The target is a putative nucleotidyltransferase from Algoriphagus.

Target sequence: MIRFGLTDKVIKSLNRVFQLHPNVERVIIYGSRAKGNFLPNSDIDLVIQGENVNFSELLEIENELDELLLPYQIDLSLFHFLSSSKDLLGHIERVGKTFFKKNSLKIEA

Starting binder: MTEREKREAEIEKEFLKAIRDYFEKNPEKVPDDYVLLKVARKAARKYNPLDRAFLRKVFLVELEILKAKAKAAQ

Computed backbone of the complex, before any changes:
Amino acid sequence: MIRFGLTDKVIKSLNRVFQLHPNVERVIIYGSRAKGNFLPNSDIDLVIQGENVNFSELLEIENELDELLLPYQIDLSLFHFLSSSKDLLGHIERVGKTFFKKNSLKIEA
Amino acid sequence: MTEREKREAEIEKEFLKAIRDYFEKNPEKVPDDYVLLKVARKAARKYNPLDRAFLRKVFLVELEILKAKAKAAQ
């Protein structure tokens, strides 16, 4: 199964990392992979929602994603850091899709 | 000083210089959390995962210094 130009194995690997961080409430994918106009080497653009996720935890998550050694660049941001980025917030509202949700038993295909 | 420690000192110097150079070339940019994250990620992109993990620790410490400098300049 392919979602966002990513295999189910890749998506599960990323989500296993997010599952290890209880403060992460939701992760939204945006950008070309959410719009469907991605290239094979397009970044994976993700934004984390979780009021208690701070910079230190964001960077820990980035380290853990790096350790997966996936052939993708992952652009990971915190939703509450984006208050001054109105264009990006608008884009996320228009095209963003749930990539991970805390306590979800069902992974969107 | 171990070989790993020598490597860390070298890449820390390179990393911090790259961040400073960005803001010297873009003095209109306010170094808020989002801008700092994007600049630091770009500066660290060329390094391997072990080096990036170290540089993320460097960035976390440096973040407070950079925010304090921006606040003092207001």

All structures and effects here are computed, not measured: each outcome comes from comparing predicted interfaces.

## Trial 1: Leu37 and Arg45

The binder mutations p.Leu37Pro and p.Arg45Gln are predicted to diminish binding sharply. In the starting design, both positions lie in helix 2, with Leu37 against the target's Phe55 and Leu58, and Arg45 against its Gln73. The variant has no reliable placement. Proline probably disrupts the helix as well as shrinking a hydrophobic contact, though the glutamine may share the blame.

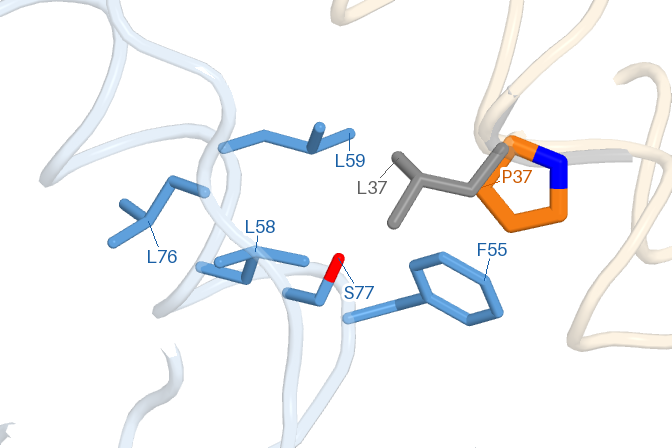
p.Leu37Pro laid onto the earlier pose near target Phe55 and Leu58, with the old side chain gray, the new one orange and target residues blue. Only one of the repeated predictions is pictured each time, with dashes for its possible hydrogen bonds; only those that persist from model to model count as bonds in the text.

## Trial 2: Asp33 and Lys38

With p.Asp33Trp and p.Lys38Phe, computed binding goes down. In helix 2, Asp33 lies against the target's Phe55 and Phe81, while Lys38 forms a salt bridge with its Asp75. The variant's position is uncertain. Phenylalanine cannot pair with a carboxylate, and tryptophan may be too bulky even for aromatic neighbors.

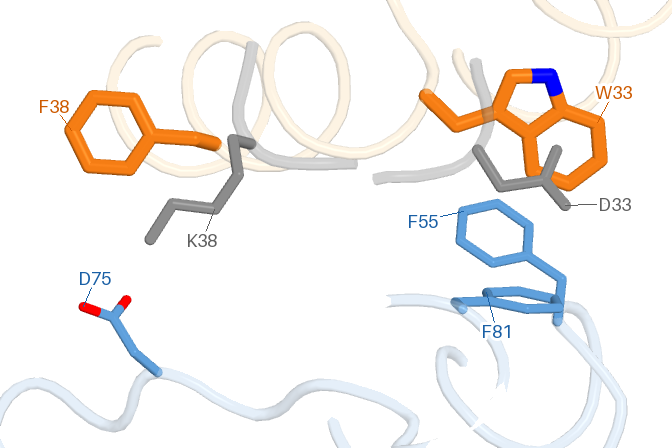
p.Asp33Trp and p.Lys38Phe with target Phe55, Asp75 and Phe81.

## Trial 3: Leu60

On its own, p.Leu60Ser is expected to reduce affinity. From helix 3, the binder's Leu60 rests on the target's Phe55, Ser56 and Leu59. Serine is small and polar, so it likely leaves this largely greasy patch uncovered, and the complex is no longer predicted with confidence.

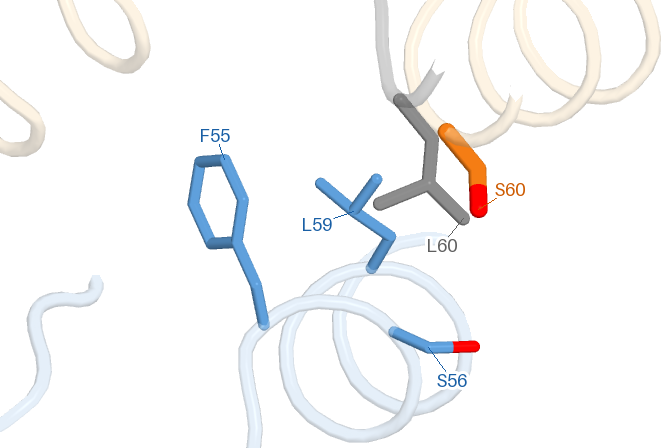
p.Leu60Ser beside target Phe55, Ser56 and Leu59.

## Trial 4: Leu63

The mutation p.Leu63Lys is predicted to boost binding. This helix 3 position touches the target's Phe55 both before and after, and the binder's Leu37 gains contact with target Ser77. Lysine's carbon chain can plausibly cover the ring while its charged tip stays in water. This variant becomes the working design.

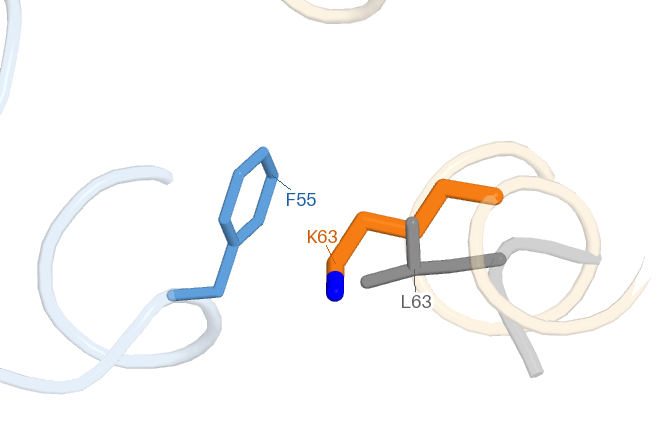
p.Leu63Lys next to target Phe55.

## Trial 5: Arg41

Computed binding goes down steeply with p.Arg41Phe. In the working design, Arg41 of helix 2 leans on the target's Asp75 and forms a salt bridge with it. Phenylalanine yields no dependable pose, perhaps because a rigid ring with no hydrogen-bonding groups is a poor partner for this acidic spot.

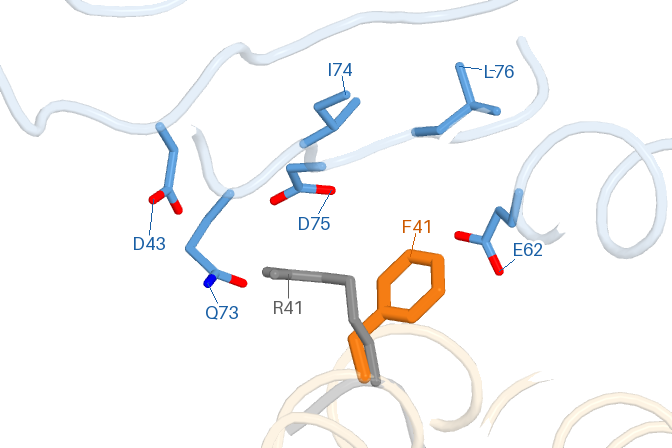
p.Arg41Phe laid onto the earlier pose, near target Glu62, Asp75 and Leu76.

## Trial 6: Leu37 and Phe59

Together, p.Leu37Ala and p.Phe59His are expected to reduce affinity greatly. The binder's Leu37 reaches target Phe55, Leu58 and Ser77, and its Phe59, in helix 3, also meets Phe55. Alanine is shorter and histidine more polar, so the pair probably strips hydrophobic cover from that ring. No clear docking arrangement remains.

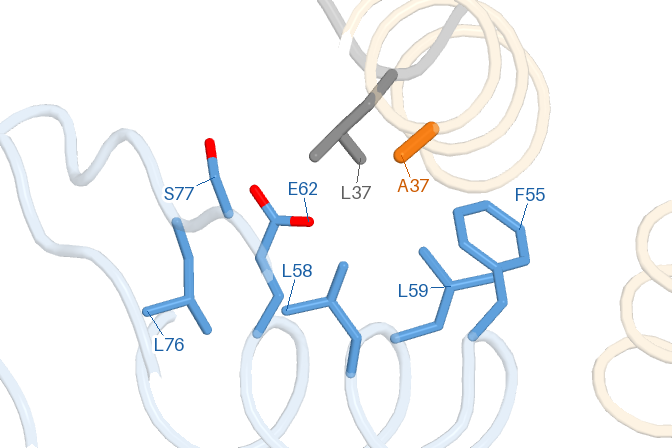
p.Leu37Ala among target residues including Phe55, Leu58 and Ser77.

## Trial 7: Asp32 and Arg52

Combining p.Asp32Gln with p.Arg52Tyr is predicted to diminish binding severely. The binder's Asp32, in the loop before helix 2, hydrogen-bonds to target Ser84, and Arg52 in helix 3 pairs with target Asp66. Tyrosine cannot make that salt bridge, and glutamine changes both reach and charge. Either could account for the loss of a trustworthy pose.

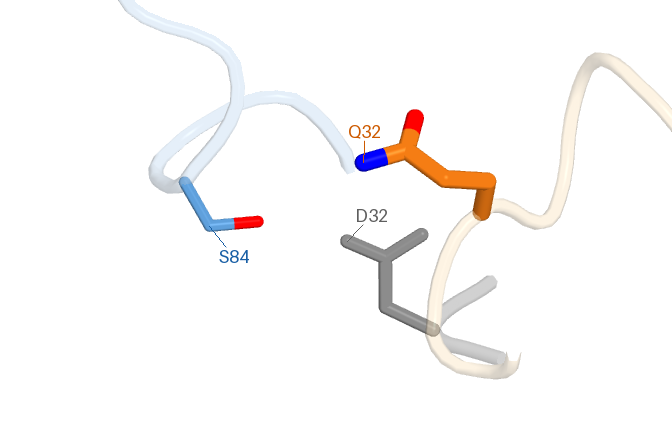
p.Asp32Gln laid onto the earlier pose beside target Ser84.

## Trial 8: Ala18

With p.Ala18Lys, computed binding goes down a long way, and the binder cannot be placed confidently. Ala18 sits in the binder's helix 1 and has no consistent contact with the target, so the contacts do not explain this result.

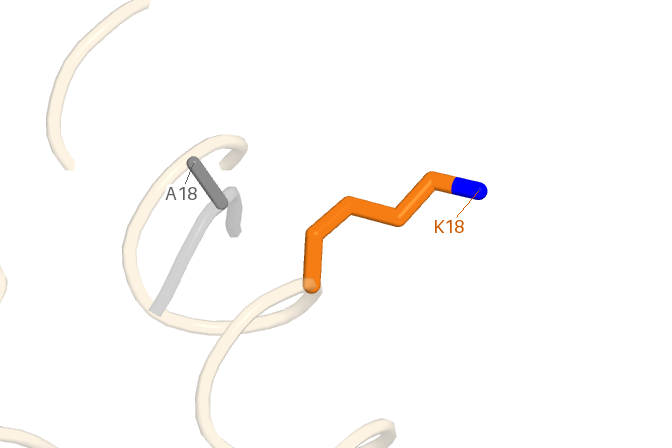
p.Ala18Lys laid onto the earlier pose, with no target residue close enough to draw.

## Trial 9: Asp32, Arg56 and Phe59

The trio p.Asp32Asn, p.Arg56Leu and p.Phe59Ile is expected to reduce affinity substantially. Arg56, in the binder's helix 3, lies along target Leu59 and Glu62, forms salt bridges with Glu62 and Asp66, and hydrogen-bonds to Asn63. Leucine can supply none of those polar links. That is a likely reason the pose becomes uncertain, but the residues facing target Ser84 and Phe55 change too.

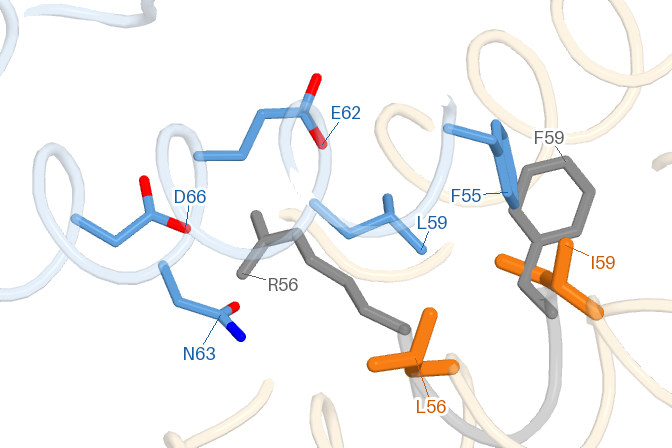
p.Arg56Leu and p.Phe59Ile with target Phe55, Leu59, Glu62, Asn63 and Asp66.

## Trial 10: Pro31, Phe54 and Phe59

Computed binding goes up with p.Pro31Phe, p.Phe54Tyr and p.Phe59Met. Binder positions 31, in the loop, and 54, in helix 3, have no lasting target contact before or after, and Met59 gives up the contact Phe59 made with target Phe55.

Elsewhere, the binder's Tyr34 picks up target Ser77, while Leu37 stops packing against Phe55 and Lys38 against Asp75. These shifts do not clearly explain the gain, and no single mutation can be credited. All three enter the working design.

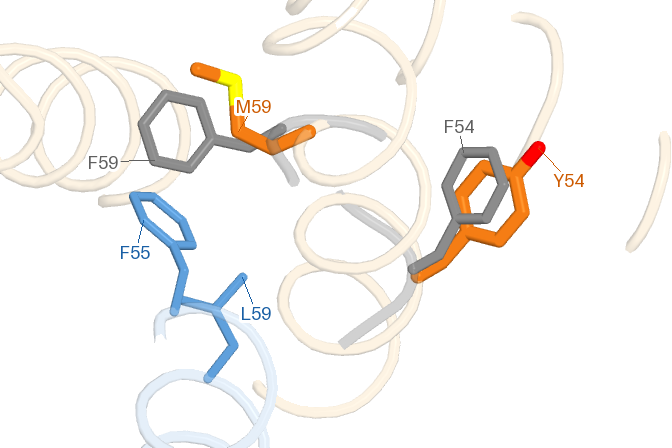
p.Phe59Met and p.Phe54Tyr with target Phe55 and Leu59.

## Trial 11: Leu36, Leu60 and Lys63

Introducing p.Leu36Val, p.Leu60Asp and p.Lys63Arg is predicted to diminish binding heavily, leaving no credible pose. All three binder positions touch the target's Phe55, position 36 from helix 2 and the others from helix 3. Aspartate at 60 is a natural suspect, since it puts a charge against a greasy surface where serine already fared poorly, but its effect is not isolated.

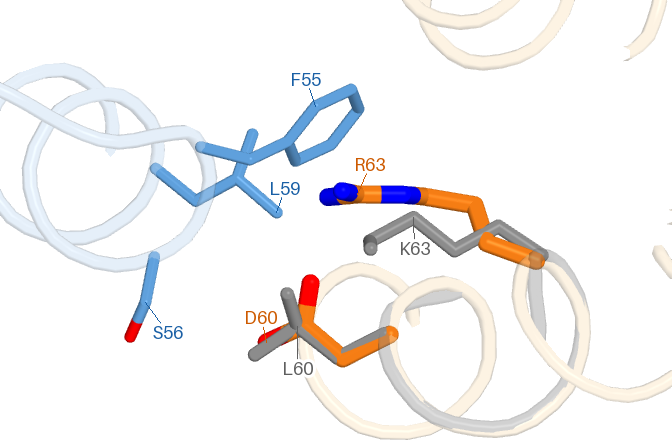
p.Leu60Asp and p.Lys63Arg laid onto the earlier pose by target Phe55, Ser56 and Leu59.

## Trial 12: Arg56 and Lys63

The pair p.Arg56Glu and p.Lys63Ser is expected to reduce affinity by a wide margin. The binder shifts: Glu56 leaves arginine's partners, including target Glu62 and Asp66, to lie against Asn54 and Phe55 and hydrogen-bond to the Phe55 backbone. Ser63 no longer holds a contact.

The binder's Asp33 and Tyr34 find new hydrogen bonds to target Ser84 and Asp75, but its Arg41 stops packing against Asp75, and Pro49 against Asp66. Repulsion between Glu56 and the target's acidic side chains plausibly drives the move.

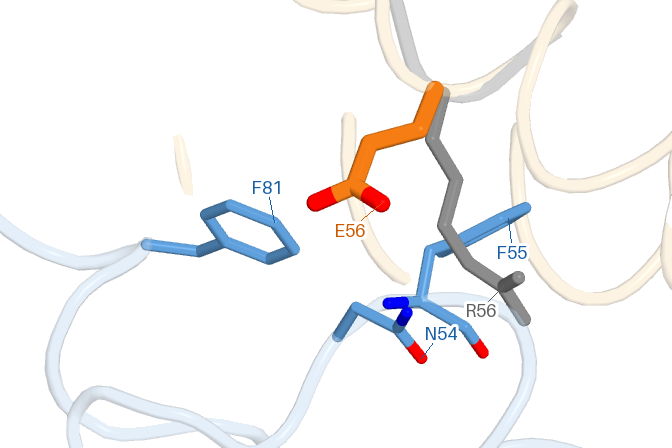
p.Arg56Glu, with the old binder laid onto the new pose, near target Asn54, Phe55 and Phe81.

## Trial 13: Asp33 and Pro49

Computed binding goes down markedly with p.Asp33Met and p.Pro49Asn. The binder's Asp33 touches target Phe55 and Phe81, and Pro49, early in helix 3, rests on target Asp66. Methionine might seem suited to aromatic neighbors, yet no convincing complex emerges. Aspartate and proline both favor the starts of helices, so the cost may lie in the binder's own shape.

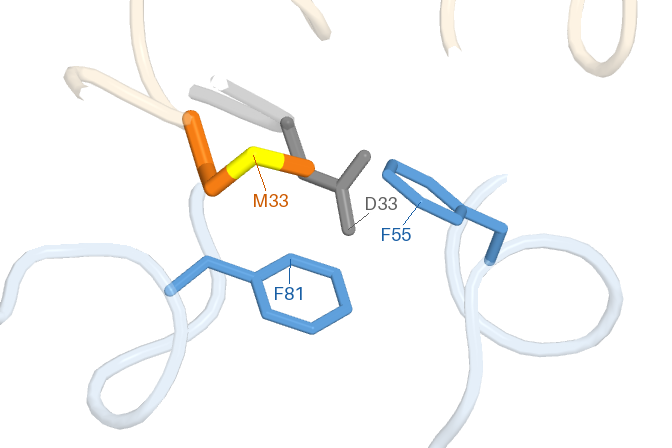
p.Asp33Met with target Phe55 and Phe81.

## Trial 14: Asp32 and Ala53

Pairing p.Asp32Val with p.Ala53Tyr is predicted to diminish binding drastically. Valine's side chain cannot make the hydrogen bond from binder position 32 to target Ser84. Ala53, in helix 3, only grazes target Asn63, and a tyrosine there may not fit. With the pose unresolved, both explanations remain open.

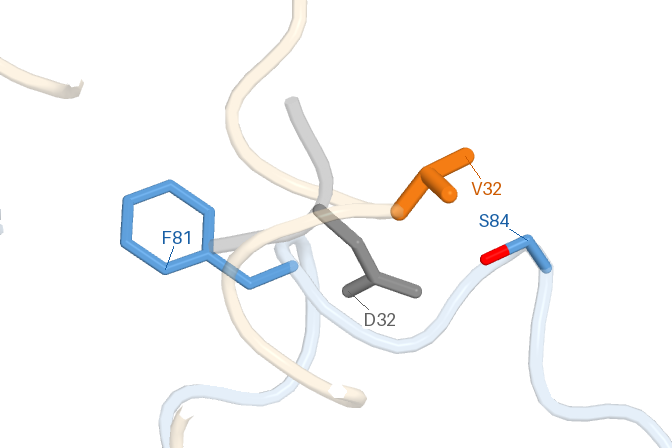
p.Asp32Val near target Phe81 and Ser84.

## Trial 15: Ala18 and Arg41

The mutations p.Ala18Lys and p.Arg41Gln are expected to enhance affinity greatly. In the working design, Arg41 forms salt bridges with target Glu62 and Asp75 and hydrogen-bonds to the Leu76 backbone. Gln41 keeps the backbone bond, hydrogen-bonds to Glu62 and lets go of Asp75. The binder's Leu37 regains target Phe55 and adds Phe81, suggesting that a shorter polar side chain lets helix 2 sit more snugly.

Lys18 stays out of steady contact. It fared badly alone, which points toward Gln41, but that was in an earlier design and glutamine is never tested separately. Both mutations are carried forward.

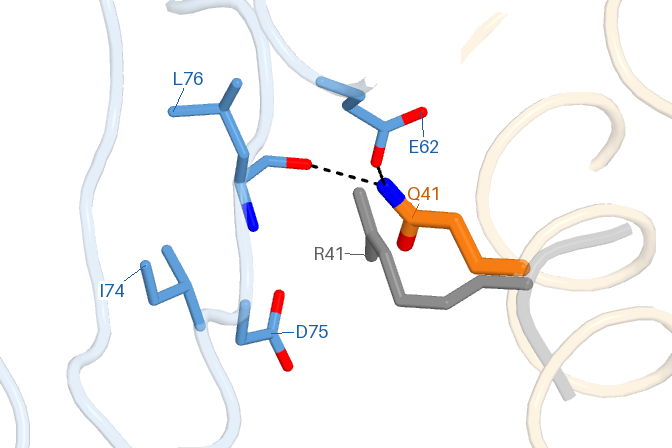
p.Arg41Gln with target Glu62, Ile74, Asp75 and Leu76.

## Trial 16: Tyr34, Leu37 and Arg52

With p.Tyr34Glu, p.Leu37Phe and p.Arg52Gln, computed binding goes down dramatically, and the docking becomes unreliable. The binder's Tyr34, in helix 2, nestles against target Phe81, Leu82 and Leu88, an unwelcoming place for glutamate. Phenylalanine may crowd the space Leu37 fills among target Phe55, Leu58, Ser77 and Phe81, and Gln52 lacks the charge to pair with Asp66. Their separate effects are unknown.

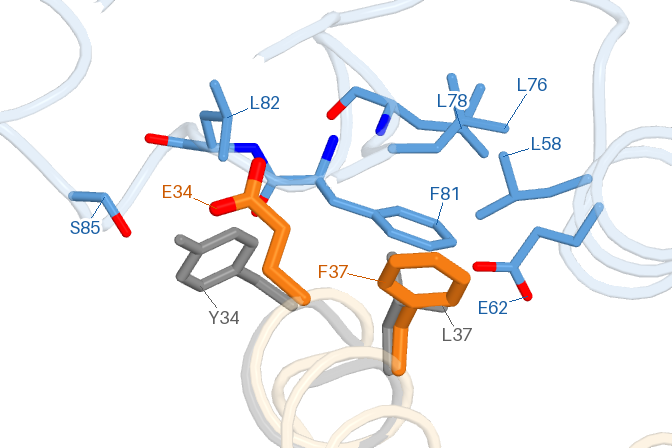
p.Leu37Phe and p.Tyr34Glu laid onto the earlier pose, near target residues including Leu58, Phe81 and Leu82.

## Trial 17: Ala53

By itself, p.Ala53Ile is expected to reduce affinity considerably. The binder's Ala53 just brushes target Asn63, yet isoleucine leaves the pose in doubt. As with the earlier tyrosine, there may be too little room for more than a small side chain.

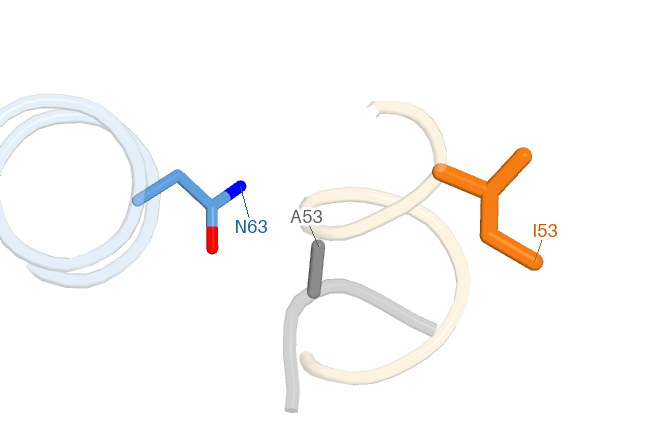
p.Ala53Ile laid onto the earlier pose beside target Asn63.

## What the predictions favor

The best design overall comes from trial 15 and carries p.Ala18Lys, p.Pro31Phe, p.Arg41Gln, p.Phe54Tyr, p.Phe59Met and p.Leu63Lys. Its interface is confidently modelled, and its computed binding is far above that of the starting design.

Final binder: MTEREKREAEIEKEFLKKIRDYFEKNPEKVFDDYVLLKVAQKAARKYNPLDRAYLRKVMLVEKEILKAKAKAAQ

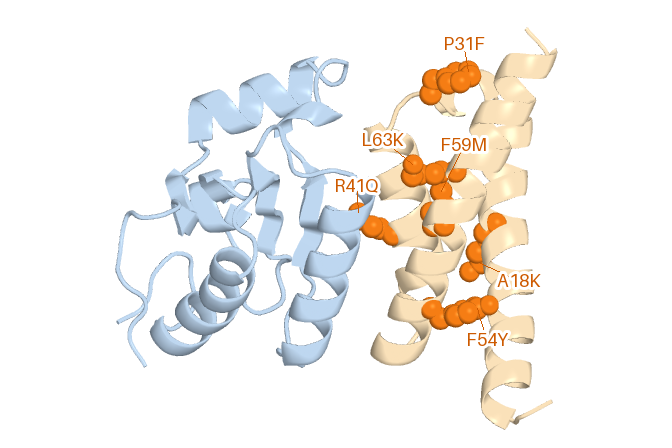
The final complex, with the target pale blue, the binder pale orange and side chains that differ from the start as orange spheres.

The predictions favor hydrophobic cover for the target's Phe55 and its neighbors, supplied by binder Leu36, Leu37 and Leu60, with the long chain of Lys63 alongside. The binder's Tyr34 covers the adjoining patch of Phe81, Leu82 and Leu88, and Asp33 also touches Phe81.

The target's acidic residues call for polar partners: binder Lys38 for Asp75, Arg52 for Asp66, and Arg56 for both Glu62 and Asp66. At position 41, neutral glutamine serves well by hydrogen-bonding to target Glu62 and the Leu76 backbone. In the loop, binder Asp32 adds a hydrogen bond to Ser84.

The clearest things to avoid, from single mutations, are a small polar residue at binder position 60, an aromatic ring at 41 and added bulk at 53. More tentatively, since the evidence comes from combined mutations, the predictions favor keeping leucine at 37, tyrosine at 34, aspartate at 32 and 33, and positive charge at 38, 52 and 56.